The target is a DUF4115 domain-containing protein from Deinococcus. The site studied here is mostly strand surface, with a few prolines in neighboring loops, and the binder is a nanobody of 124 residues.

Target sequence: MTIRFAGQSWVRVTDREGQVLYEGVPPVGSVVKYPPGVSVRAGNAGAVQVRVGGGPEQAMGGAGQVVTRQY

Starting nanobody: QVQLVESVGGLVQPGDSLRLSCAASGPGFDSYVIAWFRQVPGKEREFVSHIDNLLIEVYADSVEGRFTISRDSAKRTVYLQMNTLAPEDTAAYYCAAGKRTRGLLTRPSDYDSWGQGTLVTVSS

Here is the predicted structure of the unmutated complex.
Amino acid sequence: MTIRFAGQSWVRVTDREGQVLYEGVPPVGSVVKYPPGVSVRAGNAGAVQVRVGGGPEQAMGGAGQVVTRQY
Amino acid sequence: QVQLVESVGGLVQPGDSLRLSCAASGPGFDSYVIAWFRQVPGKEREFVSHIDNLLIEVYADSVEGRFTISRDSAKRTVYLQMNTLAPEDTAAYYCAAGKRTRGLLTRPSDYDSWGQGTLVTVSS
């Protein structure tokens, strides 16, 4: 799965084993590829764009919304 | 201290592909994040991509979808596959090594060791 940080958001990414892969406010315009099965928490879900497999890129949620998703 | 050697770059035409390699020697390769940066004269070094020891890939938005980073632990080498090259990709490309942190490691100051750089020129 691929995450594009299109705007500022605090995020925490955790793998299936509970290891924190990233936590903080990523630079706007960075793109990260994570293995399947990660959990993502975003403080500004509208700024965090996610693409799963060959599917469309979608925001995690609305602007300013705090969202946690399992991917 | 890890030592890094980039492959020879080249002169290519717009739309061409080129693959760079960064060979690492010395202790600690398995714990490093290996990155590519590029620099156009008169500008600061720009983050391109990195890959850590967990194979997590990070890209600048400007190269995502065109460039692919990969890591071969057996050969202690990181590759940058650059597809659909354009004149704006012309730069000196540097590989760098740093310790993994919780940050994304997109700044030159995040890295401890640097290669000498290799020139990639895309004709205009």

Numbering runs sequentially along each chain, without an antibody scheme. At the start, the binder's CDR2 lies along target residues V31 to P35, its framework reaches target G29, V31 and R51, and its CDR3 meets target L21, Y22, P26, P27 and V32.

Every structure, and every gain or loss in binding described here, is a computed estimate rather than a measurement. All changes are in the binder, and each design is made from, and compared with, the best design so far.

Q: Would V58A/L104R be predicted to bind the target less well than the starting design?

A: Yes, far less well. Binder V58 in CDR2 rests against target V32, and binder L104 in CDR3 sits among target Y22, P26, P27 and V32. With both changed, the model finds no reliable placement. Alanine shrinks one nonpolar contact and arginine brings charge into the other, so either could be responsible.

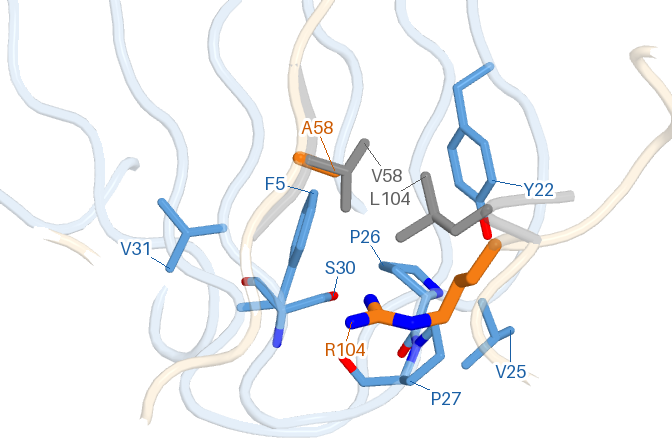
L104R and V58A, laid onto the earlier pose near target Y22, P26, P27 and V31, with old side chains gray, new ones orange and target residues blue. In every panel, a dashed line is a polar contact in that particular model; the text goes by what most predictions agree on, which may be fewer bonds.

Q: Does Y59R/L104I raise, lower or preserve predicted binding?

A: It lowers it sharply. Binder Y59 in CDR2 makes a backbone hydrogen bond with target V31 and lies against target K33, but the variant has no dependable pose. Arginine may be repelled by that lysine, and isoleucine, branching closer to the backbone, may fit leucine's place poorly.

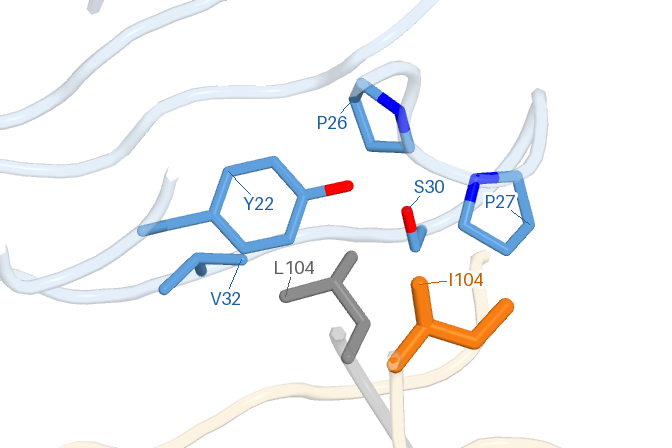
L104I, laid onto the earlier pose beside target Y22, P26, P27 and V32.

Q: True or false: L54W/Y59L strengthens predicted binding.

A: False; it gets much weaker, and the binder's position becomes uncertain. Binder L54 in CDR2 only grazes target Q19 and L21. Tryptophan might crowd that edge, while leucine at 59 gives up the flat ring that lay against target K33.

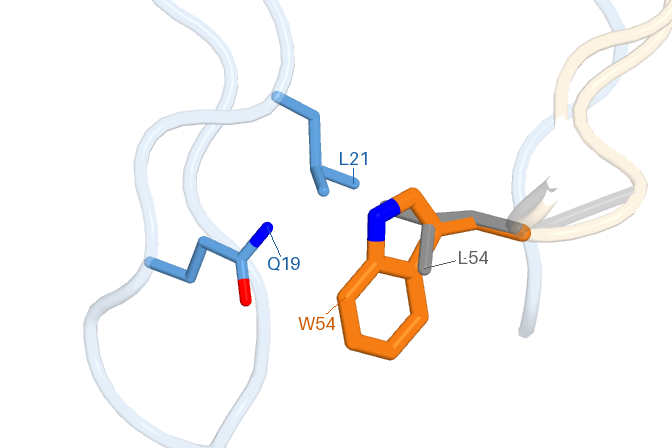
L54W, laid onto the earlier pose near target Q19 and L21.

Q: Would L54S/V58R be expected to bind less well than the best design so far?

A: Yes, less well, again without a trustworthy pose. Serine replaces a leucine that has little contact to lose, whereas arginine puts a long, charged chain where valine met target V32. The latter seems the likelier problem, though it is not tested alone.

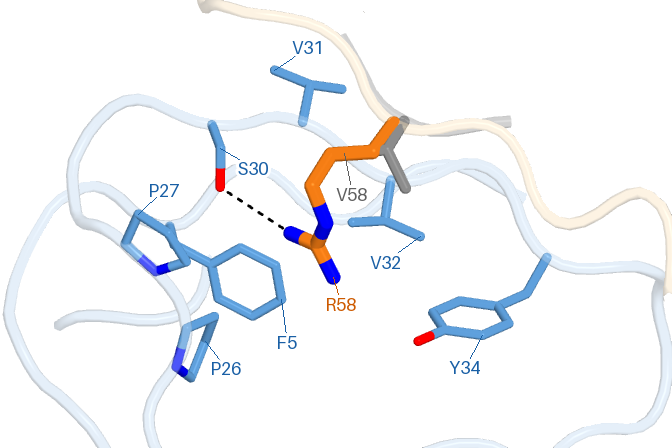
V58R among target residues including S30, V31, V32 and Y34.

Q: Indicate whether G103E raises, lowers or preserves predicted binding.

A: It raises it, and this becomes the best design so far. Position 103 in CDR3 only brushes target Y22, as glycine or as glutamate. The gains lie elsewhere: binder I56 now touches target L21, and binder R102 forms a backbone hydrogen bond with target E23. Replacing flexible glycine may steady the loop.

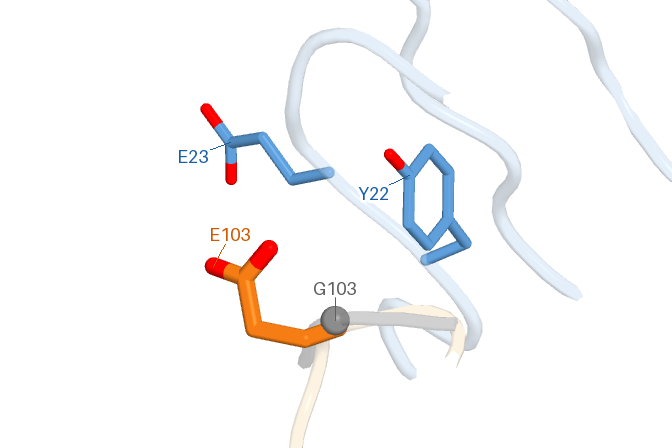
G103E near target Y22 and E23.

Q: True or false: R102Y/E103D improves modelled binding.

A: False; it weakens. Binder R102 in CDR3 leans on target V20 and bonds to the backbone of target E23, while tyrosine there only skims target Y22 and E23. Aspartate at 103 keeps the negative charge and the faint touch on Y22. The lost contacts may matter, but the shorter acid could also alter the loop.

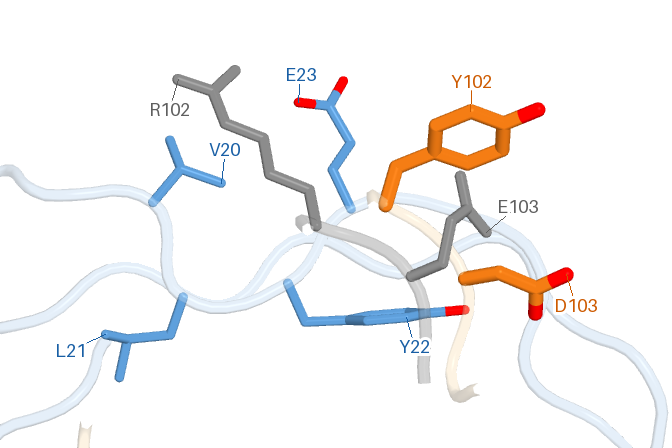
R102Y and E103D beside target V20, L21, Y22 and E23.

Q: Would V58S/E103D be predicted to bind less well than the best design so far?

A: Yes, much less well, with no convincing placement. Small, polar serine is a poor substitute for valine against the nonpolar target V32. Aspartate at 103 also appears in the previous design, which keeps a pose, so suspicion leans toward position 58.

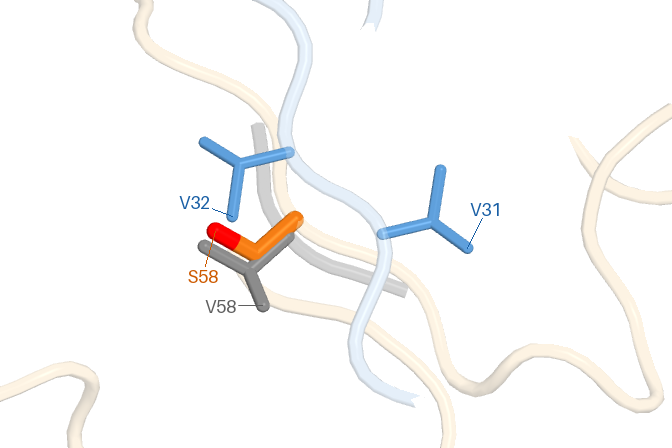
V58S next to target V31 and V32.

Q: Does I56V/L104F raise, lower or preserve computed binding?

A: It lowers it greatly. At binder position 56 in CDR2, valine keeps isoleucine's contact with target Y34 but loses target L21. Phenylalanine at 104 keeps all of leucine's partners and adds target F5, and binder R102 gains a salt bridge with target E23. Added contacts evidently do not guarantee a better design, and this pair alone cannot show which change is costly.

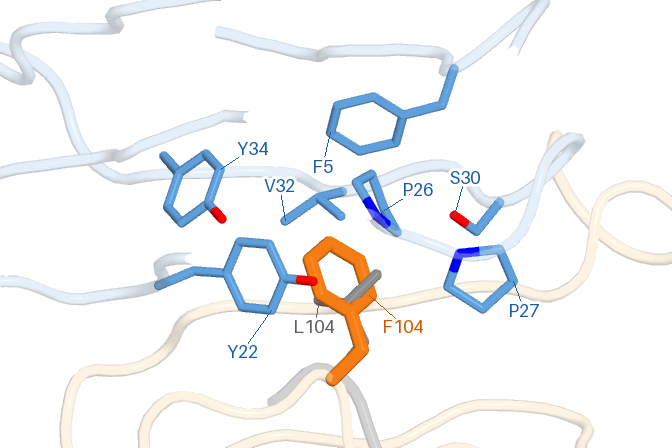
L104F among target F5, Y22, P26, P27 and V32.

Q: True or false: V33T/L104F strengthens predicted binding.

A: True, by a large margin, and both changes are carried forward. Binder position 33 in CDR1 has no lasting target contact as valine or threonine. Phenylalanine again reaches target F5 as well as Y22, P26, P27 and V32, and a broad ring plausibly suits these aromatic and proline surfaces.

The gain comes although binder I56 loses target L21 and binder R102 loses its V20 contact and E23 backbone bond. An indirect contribution from T33 cannot be excluded.

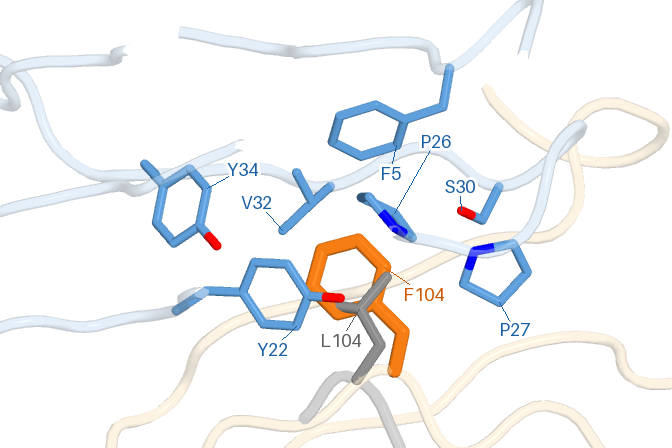
L104F with target F5, Y22, P26, P27, V32 and Y34.

Q: Would E57Y/E103M be expected to bind less well than the best design so far?

A: Yes, far less well, and no reliable pose emerges. Binder E57 in CDR2 lies against target K33, and their backbones share a hydrogen bond. Tyrosine removes a negative charge beside that lysine and adds bulk. Methionine removes another charge at 103, where direct contact is slight, so the cause is unresolved.

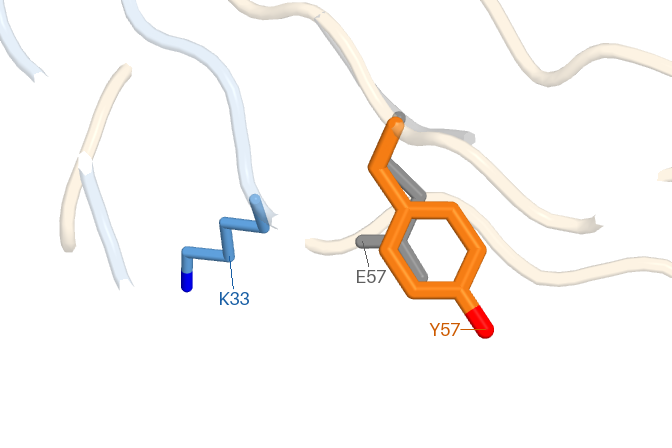
E57Y beside target K33.

Q: Indicate whether K99R/R102G raises, lowers or preserves predicted binding.

A: It raises it, giving a new best design so far. Binder position 99 in CDR3 makes no persistent target contact with either side chain. Binder R102 by now only brushes target Q19 through Y22, and glycine merely grazes L21 and Y22. The contacts do not explain the gain, though glycine might let the loop bend more comfortably.

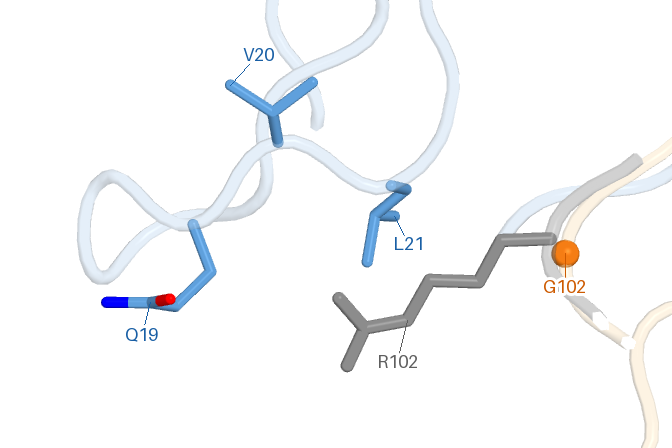
R102G near target Q19, V20 and L21.

Q: True or false: E57L/Y59F improves modelled binding.

A: False; it becomes much weaker. Both binder positions keep their backbone bonds, 57 with target K33 and 59 with target V31, and both still lie against K33. The contacts therefore leave the loss unexplained. Removing a carboxylate and a hydroxyl may make the surroundings less welcoming to the lysine's charge.

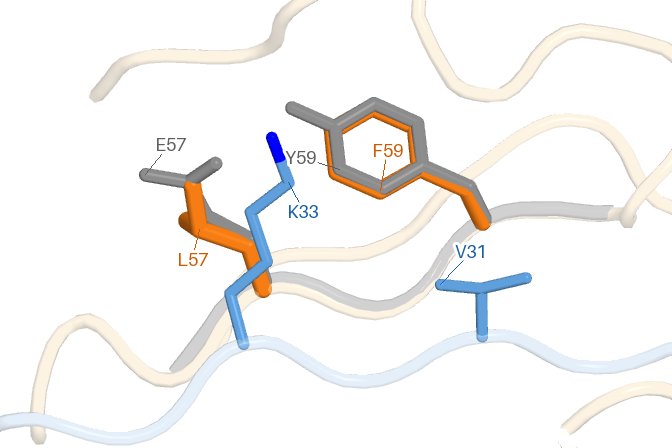
Y59F and E57L alongside target V31 and K33.

Q: Would I56V alone be predicted to bind less well than the best design so far?

A: Yes, far less well. Valine still touches target Y34, but binder Y59 loses its side-on contact with target K33, and binder D61 loses a salt bridge it has formed with target R4. Isoleucine's extra carbon may help seat this whole stretch of the binder. That would also account for the poor showing of I56V/L104F.

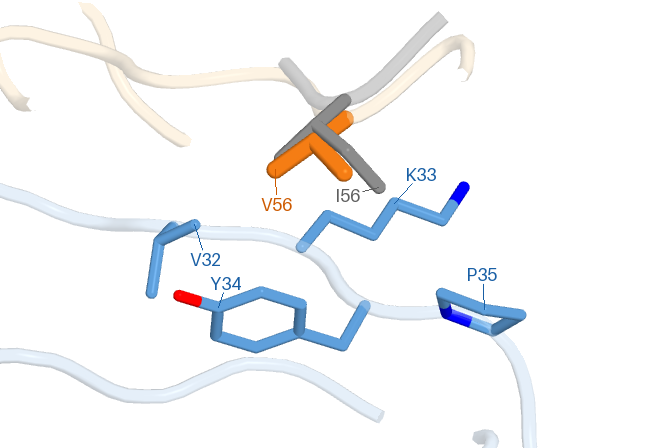
I56V near target V32, K33, Y34 and P35.

Q: Does E57D/F104V raise, lower or preserve predicted binding?

A: It lowers it steeply, leaving the pose undetermined. Aspartate keeps the charge beside target K33 but has less reach, and valine is probably too small to span the patch from target F5 to P27. With both shortened together, neither can take the blame alone.

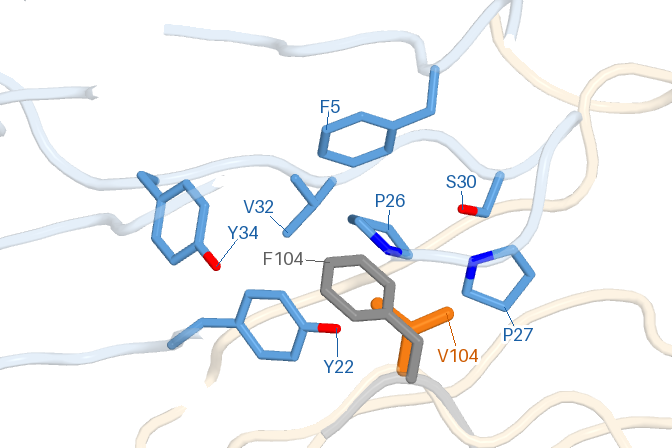
F104V, laid onto the earlier pose among target F5, Y22, P26, P27 and V32.

Q: True or false: F104N strengthens computed binding.

A: False; it is far weaker, and this single change is enough to leave no credible pose. Asparagine offers a small polar amide where the ring met target F5, Y22, P26, P27 and V32. The patch appears to need a sizeable nonpolar partner.

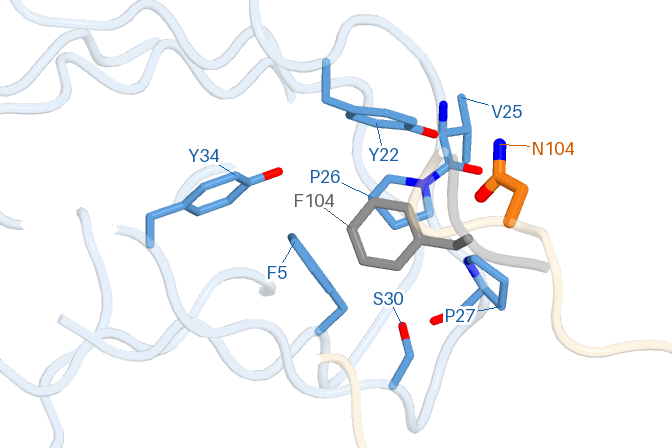
F104N, laid onto the earlier pose near target F5, Y22, P26 and P27.

Q: Would E57T be expected to bind less well than the best design so far?

A: Yes, much less well. Threonine keeps the backbone bond with target K33 but no longer rests against that residue, and binder E64 picks up a salt bridge with the lysine instead. The new pairing does not compensate. Glutamate's length and charge together may be what suits position 57.

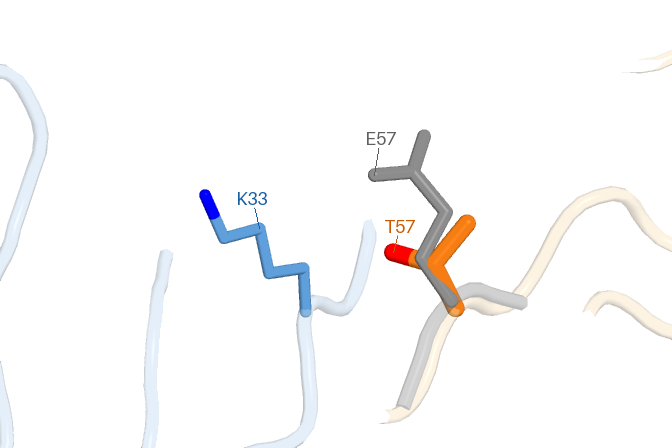
E57T next to target K33.

Q: Indicate whether F104T/T106M raises, lowers or preserves modelled binding.

A: It lowers it markedly, and the binder cannot be placed with confidence. Threonine at 104, like asparagine, is small and polar for the patch around target F5 and Y22. Binder T106 in CDR3 rests on target P27, where methionine might be too long, but its own effect is unknown.

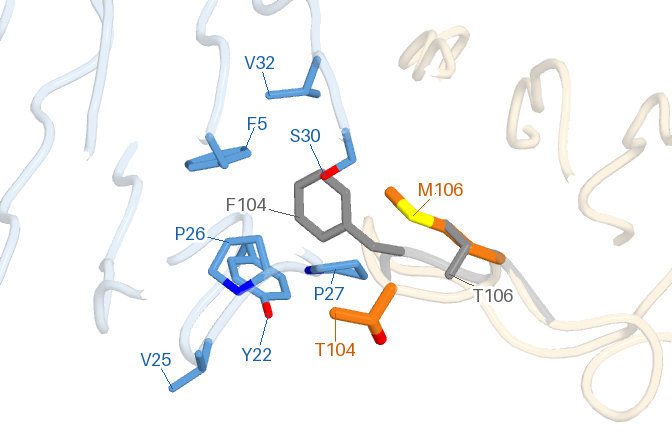
F104T and T106M, laid onto the earlier pose near target F5, Y22, P26 and P27.

Q: True or false: G102S/F104L improves predicted binding.

A: False; it falls a long way. Leucine retains target Y22, P26, P27 and V32 but misses F5. Serine at 102 skims target Y22 and E23, where glycine skimmed L21 and Y22. The result fits a preference for the ring at 104, although serine may also restrict the loop.

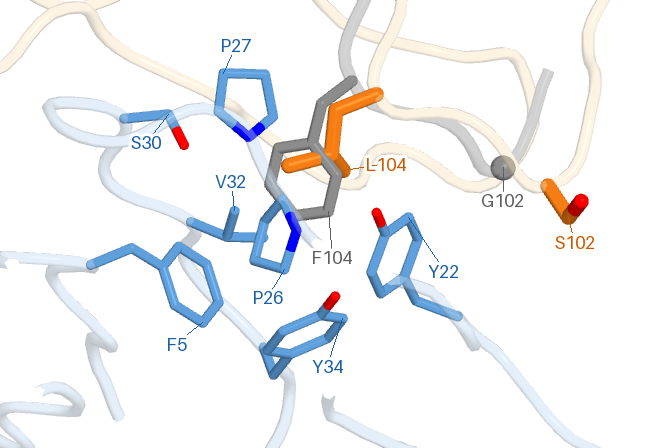
F104L and G102S with target F5, Y22, P26, P27 and V32.

The best design overall carries V33T/K99R/R102G/G103E/L104F. It is predicted to bind far better than the start, with a confidently modelled interface.

Final nanobody: QVQLVESVGGLVQPGDSLRLSCAASGPGFDSYTIAWFRQVPGKEREFVSHIDNLLIEVYADSVEGRFTISRDSAKRTVYLQMNTLAPEDTAAYYCAAGRRTGEFLTRPSDYDSWGQGTLVTVSS

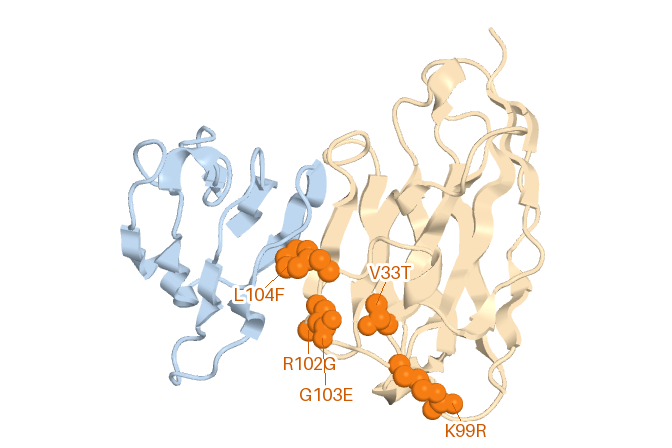
The final complex, with the target pale blue, the binder pale orange and side chains that differ from the start as orange spheres.

The predictions favor a binder that pairs its backbone with target G29, V31 and K33, through D61, Y59 and E57, and keeps well-matched side chains along that stretch. Isoleucine suits 56 against target Y34, and glutamate suits 57 beside target K33, with each supported by a single change. Valine at 58 against target V32 and tyrosine at 59 against K33 are also favored, though they are altered only in pairs. Binder D61 and E64 form salt bridges with target R4 and R51, but are never varied.

In CDR3, the predictions favor phenylalanine at 104, covering target F5, Y22, P26, P27 and V32, with T106 resting on P27. Glutamate at 103 and the R99/G102 pair seem to help indirectly. The things to avoid are small, polar or charged residues at 104 and probably at 58, a shorter side chain at 56, and the loss of glutamate at 57.